User: How does a small helical binder grip a surface that mixes acidic side chains with nonpolar patches and exposed backbone? The target is an ABM domain-containing protein from Streptomyces, and the binder has 80 residues.

Target: MESVVVISTLRLREDRADEARKVIESLVARTHEDAGCLTFAAHEDAADPLTMVLVERWASQQAVDEHSQAPYLAEAMGRVGELLAAEPEIRFLNPLGYGTADKATLR

Starting binder: SKRRLTPEERREAKEFFRRKYRELRELEERFKREGDEEGALEAINIIGQFYILEARIRNVDDALNRVRELEEAKEELERR

The predicted pose of the binder on its target:
Amino acid sequence: MESVVVISTLRLREDRADEARKVIESLVARTHEDAGCLTFAAHEDAADPLTMVLVERWASQQAVDEHSQAPYLAEAMGRVGELLAAEPEIRFLNPLGYGTADKATLR
Amino acid sequence: SKRRLTPEERREAKEFFRRKYRELRELEERFKREGDEEGALEAINIIGQFYILEARIRNVDDALNRVRELEEAKEELERR
């Protein structure tokens, strides 16, 4: 059974970045309480501290759907939205299956 | 079954969502000025739901149904 993979990219406003980081830090902590959350990991682009990338793995489509409908997520996204320089970029990914399965699958 | 939006439909949807964000942020600010913390939080939550919907749009019917639900919630909040 394959995990569901999501990549979210947030472009922080320079003048509001610390505030945005606090919102995302709280979102990460809350999201880790969900049993269906396998990975929810905030990263900073190595060359650009105003670009944050969340790498997400979910146990099932149902787990993603529950997260997507959760009030805690709606509140976090509503609070962070004005702190961003552009709209959030959220990508739900399908594996293409290229190469060796062990190295091509996010488990 | 779901179908993808065309590029033109995605552009129009993006413009629509940007307008909703602006209107809802104005509501949030109005509630803050009135000292209505509950109203401001509700506006914040509706904004968040619009962001989530924008990210999840996979077909026209799904998008239209959910947009209608969120617009109704916004209108109810506006009458408060």
């Amino acid at each position: 059974m394959e995990s569901v993979v999501v990549i979210s990219t947030l472009r922080l406003r320079e003048d509001r970045a610390d505030e945005a980081r606090k919102v995302i830090e709280s979102l990460v902590a809350r999201t880790h309480e969900d049993a269906g959350c396998l990975t929810f990991a905030a990263h900073e682009d190595a060359a650009d501290p105003l670009t944050m990338v969340l790498v997400e793995r979910w146990a099932s489509q149902q787990a993603v759907d529950e997260h997507s409908q959760a009030p805690y997520l709606a509140e976090a996204m509503g609070r962070v939205g004005e702190l961003l320089a552009a709209e959030p970029e959220i990508r739900f990914l399908n594996p293409l299956g290229y190469g060796t399965a062990d190295k091509a699958t996010l488990r | 079954s779901k179908r993808r939006l065309t590029p033109e439909e995605r552009r129009e949807a993006k413009e629509f969502f940007r307008r909703k964000y602006r209107e809802l942020r104005e509501l949030e600010e109005r509630f803050k000025r009135e000292g209505d913390e509950e109203g401001a939080l509700e506006a914040i939550n509706i904004i968040g739901q619009f962001y989530i919907l924008e990210a999840r749009i996979r077909n026209v019917d799904d998008a239209l149904n959910r947009v209608r639900e969120l617009e109704e919630a916004k209108e109810e909040l506006e009458r408060r």

Reply: It has to cover the nonpolar parts while accommodating the charges around them. Every structure and outcome discussed here is computed, with none measured.

The binder's second helix makes most of the contacts. Its L41, I44, N45 and I47 lie along the target helix bearing E75, G78 and R79. Binder Y51 rests against target M77, G81 and P88, I52 against S68, L73 and A74, and A55 against strand residue I90. Binder R25 and R56 form salt bridges with target E82 and D65, respectively. Each design is compared with the incumbent, the best one so far.

User: True or false: with R58N, the binder is predicted to hold the target less tightly than the starting design does.

Reply: False; predicted binding is roughly equal. Position 58 is in a binder loop, where neither arginine nor asparagine keeps a lasting contact with the target. The starting design remains the incumbent.

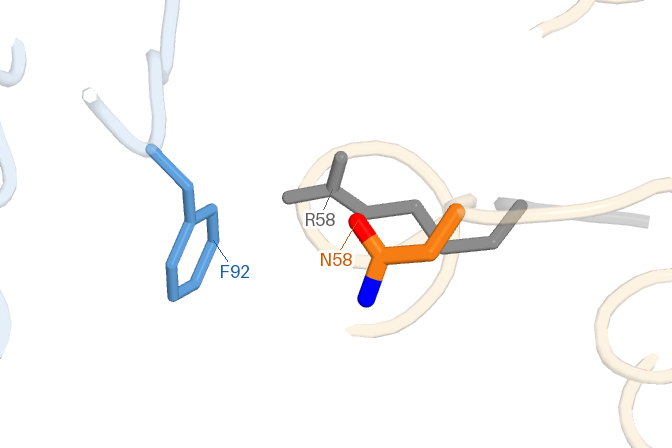
R58N near target F92, with the old side chain in gray, the new one in orange and target residues in blue. Only one of the repeated predictions is pictured each time, with dashes for its possible hydrogen bonds; some don't hold up in repeat predictions, and the text doesn't count them.

User: Is K14N bad news for binding?

Reply: No, the prediction is neutral. K14, in the binder's first helix, only grazes target E87, and asparagine loses that touch while binder Y21 settles against E87. The lysine seems dispensable, but the substitution is not kept.

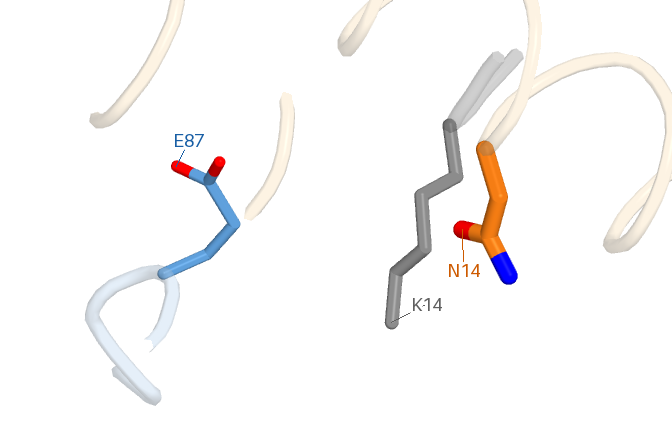
K14N with target E87.

User: How does N45E affect affinity?

Reply: It has no discernible effect on predicted affinity. N45 lies against target E75 and hydrogen-bonds to its backbone, whereas glutamate merely brushes P71, A74 and E75. Binder L41 also loses E75, and Y21 gains E87. That hydrogen bond appears inessential, and the incumbent stands.

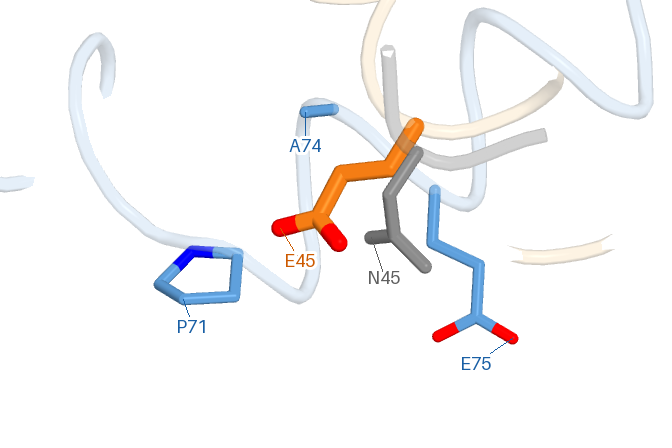
N45E with target P71, A74 and E75.

User: True or false: I47T loosens binding.

Reply: False; modelled binding is about the same. Isoleucine sits against target G78, which the smaller, more polar threonine hardly reaches. This contact probably contributes little, and I47 stays.

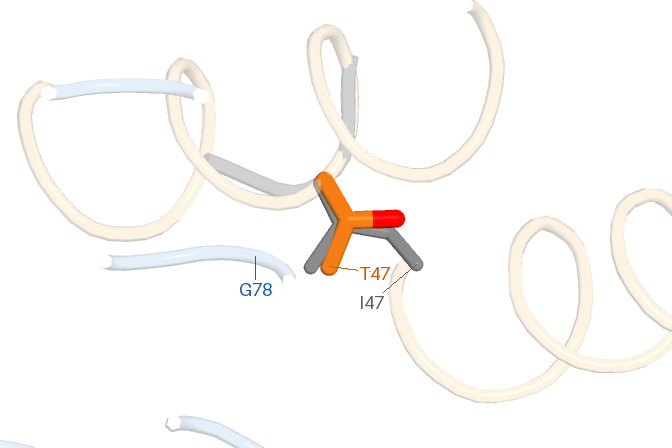
I47T with target G78.

User: Does G48K spell trouble?

Reply: Yes, predicted binding suffers. G48, in the binder's second helix, lies just within reach of target A74, M77 and G78. With lysine, the complex has no reliably predicted arrangement, so its contacts cannot be read. Plausibly the helices approach too closely here to admit a long, charged side chain. Glycine stays.

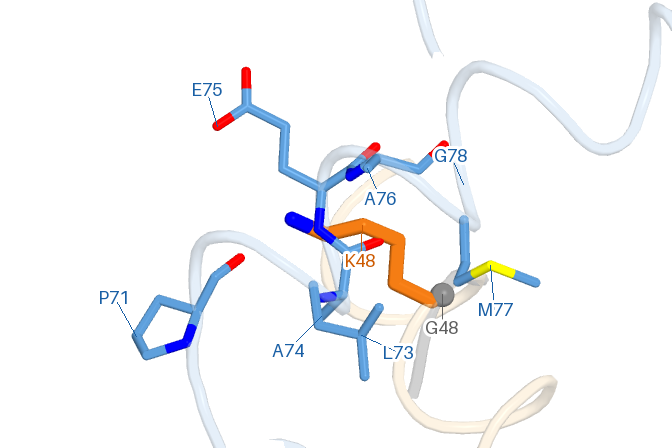
G48K laid onto the earlier design's pose, with target P71 and L73 through G78.

User: Evaluate the effect of E54R on affinity.

Reply: Predicted affinity increases greatly. E54, in the second helix, holds a negative charge near E87 in a target loop, and arginine turns that pairing into a salt bridge. Binder R56 also gains packing and a hydrogen bond with target S68. Exchanging repulsion for attraction is the likely reason for the gain, and this design becomes the incumbent.

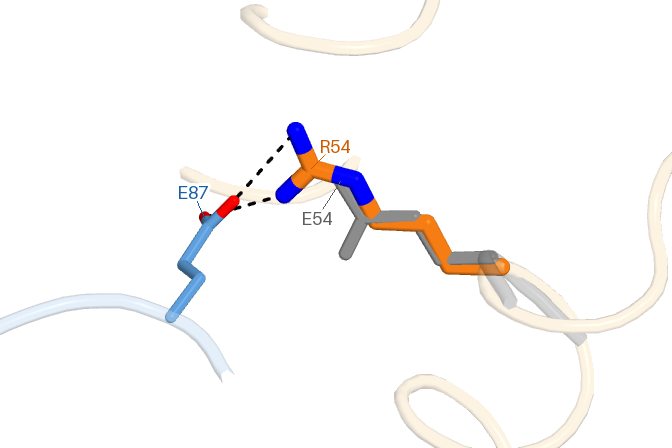
E54R with target E87.

User: True or false: R54M binds less tightly than this incumbent.

Reply: True, it is predicted to bind less tightly. Methionine is long but uncharged and makes no persistent target contact. The bridge to target E87 disappears, as does binder R56's hydrogen bond to S68. This suggests that the positive charge is useful beyond simply removing the glutamate, so R54 is kept.

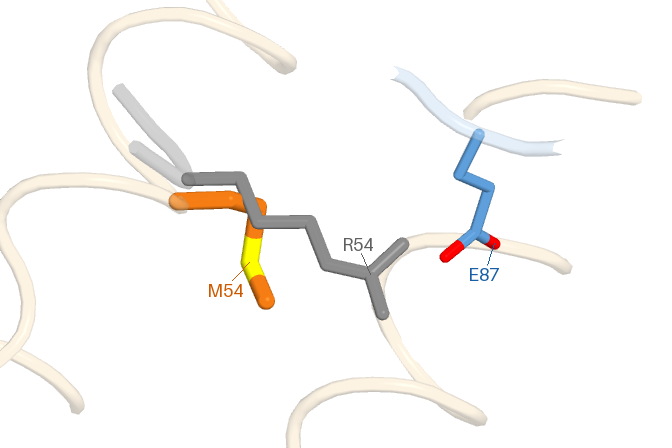
R54M with target E87.

User: Is I44L bad for binding?

Reply: Yes, modelled binding weakens. Both isomers lie against target G78 and R79, though farther along the helix binder R56 loses its packing against S68. The local contacts do not explain the drop; leucine's different branching may shift how the helix sits. I44 stays.

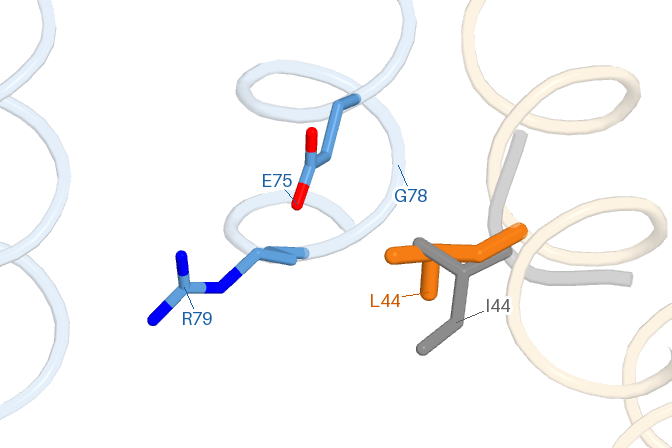
I44L with target E75, G78 and R79.

User: What does I44T do to affinity?

Reply: Nothing discernible in the prediction. Threonine keeps the contacts with target G78 and R79, while binder Y21 gains E87 and N45 hydrogen-bonds to the E75 backbone. Threonine, like isoleucine and unlike leucine, branches at the beta carbon, so shape may matter more here than hydrophobicity. The incumbent is unchanged.

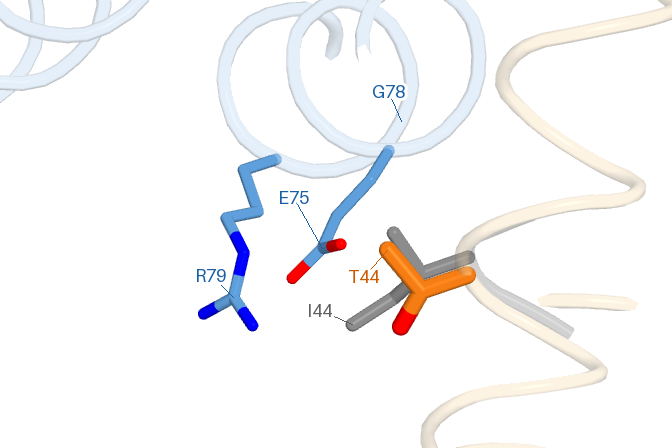
I44T with target E75, G78 and R79.

User: True or false: Y51F weakens the binder's hold.

Reply: True, the computed hold is weaker. Phenylalanine meets the same target residues, M77, G81 and P88, and lacks only the hydroxyl. No hydrogen bond is seen for that group, so the contacts leave the loss unexplained. Tyrosine stays.

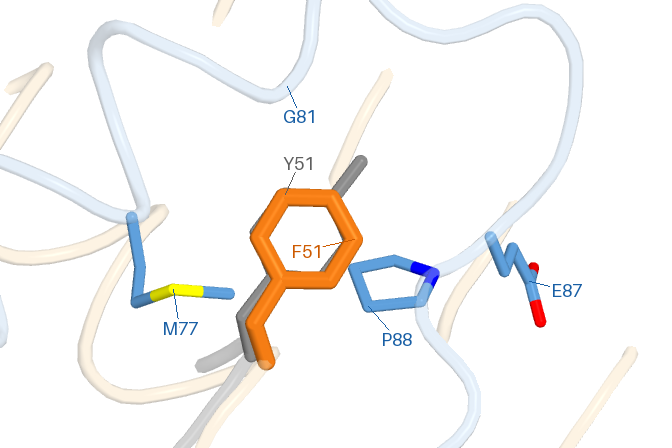
Y51F with target M77, G81, E87 and P88.

User: Is L41D bad news?

Reply: No, it is predicted to be neutral. Leucine, early in the second helix, leans on target E75, while aspartate instead forms a salt bridge with target R79. One interaction seems to compensate for the other, and the incumbent keeps L41.

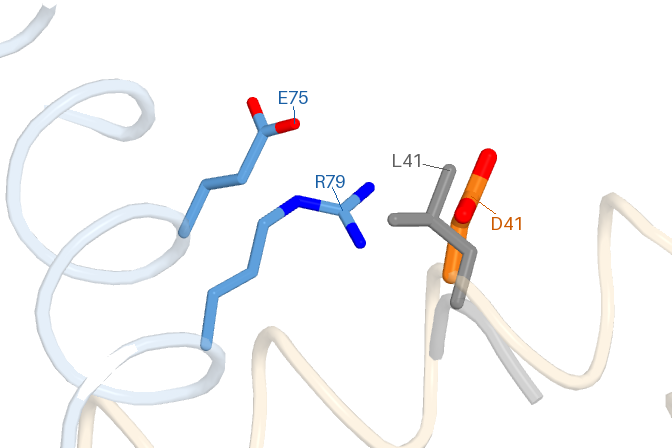
L41D with target E75 and R79.

User: Evaluate I52M.

Reply: Predicted affinity decreases. In the incumbent, I52 nestles against target L73, A74 and M77, whereas methionine reaches S68, L73 and I90. Binder Y51 loses M77, and R56 loses both its packing and its hydrogen bond with S68. The longer, flexible side chain apparently unsettles its neighbors, so I52 is retained.

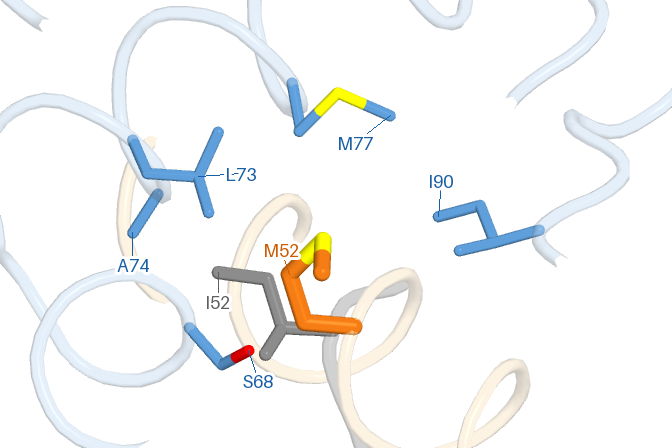
I52M with target S68, L73, A74, M77 and I90.

User: True or false: R18D binds less tightly.

Reply: False; expected binding is roughly equal. R18, in the first helix, only skims target E87, and aspartate puts a like charge nearby at no evident cost. Charge seems to matter less at this peripheral position than at binder position 54. The substitution is not adopted.

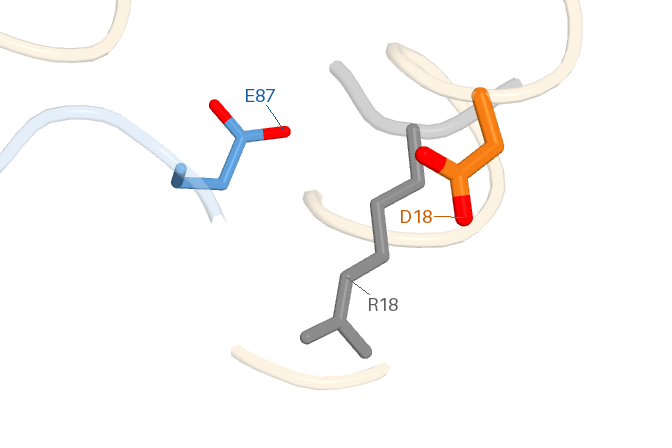
R18D with target E87.

User: Does R25N hurt binding?

Reply: No, the modelled result is about even. R25 reaches from the first helix to lie against target E82 and hydrogen-bond to the G78 backbone. The shorter asparagine does neither, so these contacts may be worth less than they look. The incumbent keeps R25.

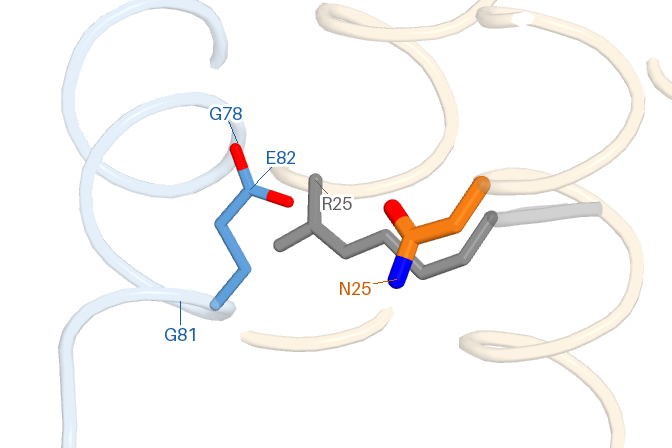
R25N with target G78, G81 and E82.

User: What is the effect of R66V on affinity?

Reply: Predicted affinity increases. Position 66 is in the binder's third helix, and neither residue there has a stable target contact. Elsewhere, binder I52 loses target A74 and R56 loses packing against S68, so the contacts do not account for the gain. An effect on the binder's own fold is possible. This design is the new incumbent, carrying R54 and V66.

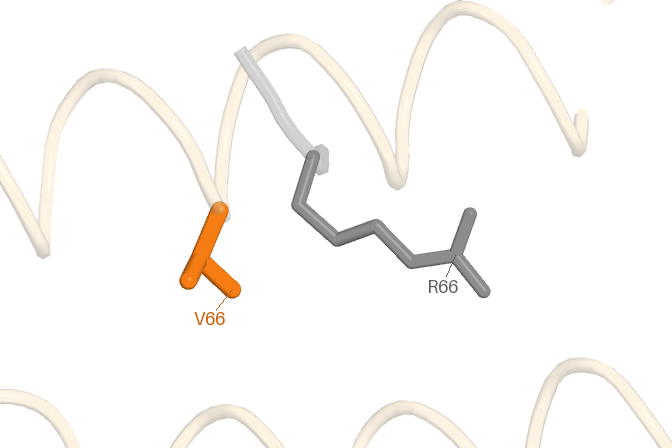
R66V, with no target residue close enough to be drawn.

User: True or false: A55D binds less tightly than that design.

Reply: True, and the predicted loss is large. Alanine rests against target I90. Aspartate keeps that contact and hydrogen-bonds to the I90 backbone, while binder R54 adds a hydrogen bond to the P88 backbone. The cost of stripping water from a carboxylate beside a nonpolar side chain probably outweighs those bonds. A55 stays.

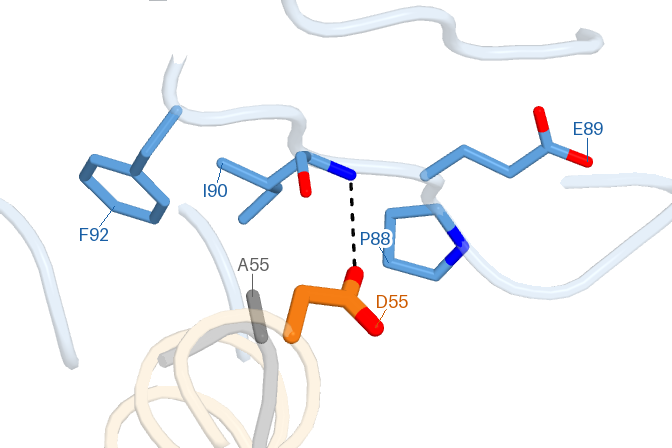
A55D with target P88, E89, I90 and F92.

User: Is I44L bad news with V66 in place?

Reply: Yes, predicted binding suffers badly. Isoleucine touches target G78 and R79, but leucine now keeps only G78, and binder R25 loses its hydrogen bond to the G78 backbone. Leucine fares worse in both backgrounds, which supports a preference for beta branching. I44 stays.

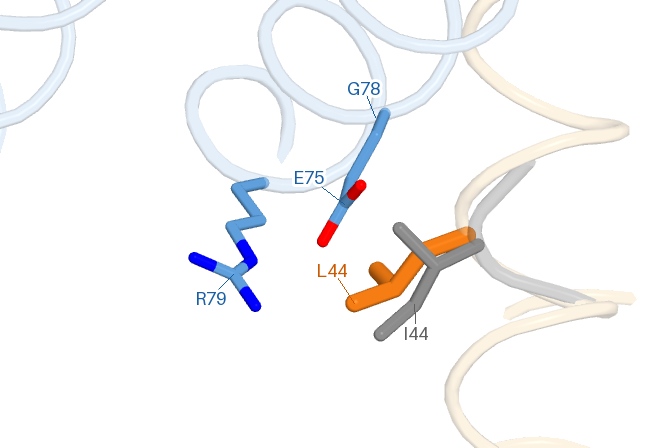
I44L in the V66 background, with target E75, G78 and R79.

User: Evaluate the effect of N45M.

Reply: Computed affinity increases. The incumbent's asparagine lies against target E75 alone, while methionine spreads across P71, A74 and E75, although binder I47 loses G78. Glutamate only brushed those same residues, so a long nonpolar side chain seems better suited to covering them. This design becomes the incumbent.

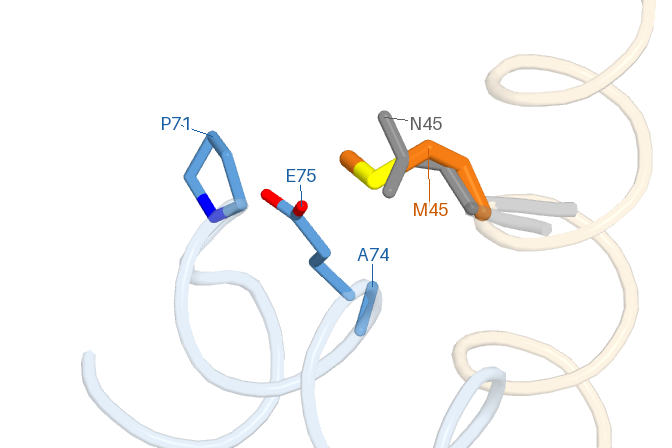
N45M with target P71, A74 and E75.

User: True or false: L41A loosens binding.

Reply: True, binding is predicted to be looser. Leucine lies against target E75, and alanine is too short to maintain any target contact. Since aspartate was tolerated when it paired with target R79, this position appears to need some interaction, whether packing or ionic. L41 is kept.

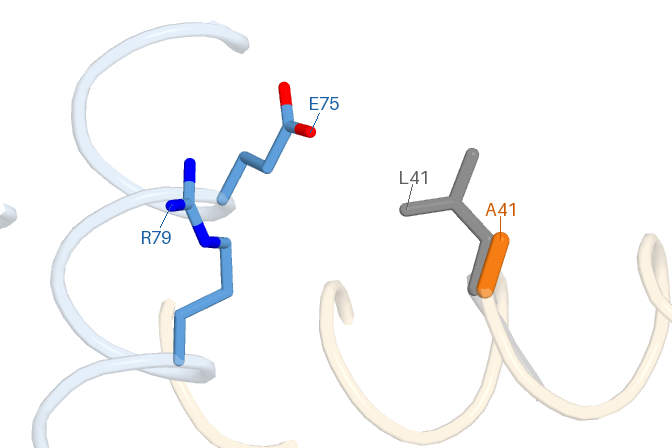
L41A with target E75 and R79.

User: Which design is best overall?

Reply: The one carrying N45M, E54R and R66V. It is predicted to bind far better than the starting design, and its interface is modelled with confidence.

Final binder: SKRRLTPEERREAKEFFRRKYRELRELEERFKREGDEEGALEAIMIIGQFYILRARIRNVDDALNVVRELEEAKEELERR

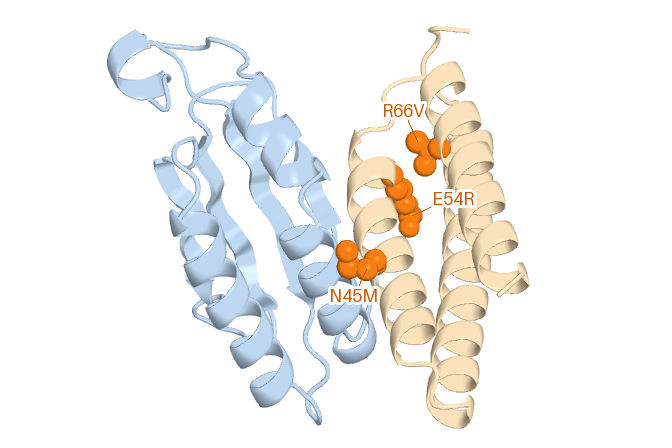
The whole final complex, with the target in pale blue, the binder in pale orange and the side chains that differ from the start as orange spheres.

User: What does this target want from a binder?

Reply: The predictions favor a closely fitting helix with a positive charge at binder position 54, where arginine pairs with target E87. Along that helix, they favor methionine at 45 over target P71, A74 and E75, tyrosine at 51 against M77, G81, E87 and P88, isoleucine at 52 by S68 and L73, and alanine at 55 against I90 and F92. Binder position 44 suits a beta-branched residue, isoleucine or threonine, and 41 suits one that engages target E75 or R79. Binder R56 contacts target D65, S68 and F92, but its importance is untested by substitution. Away from the interface, valine is favored over arginine at binder position 66 for unclear reasons, while the substitutions tried at 14, 18, 25, 47 and 58 make little difference.

In the binder, the predictions argue against lysine in place of G48, leucine at 44, phenylalanine at 51, methionine at 52, alanine at 41, and glutamate or methionine at 54. They argue strongly against aspartate at 55, where a small nonpolar side chain is favored even over one that adds hydrogen bonds.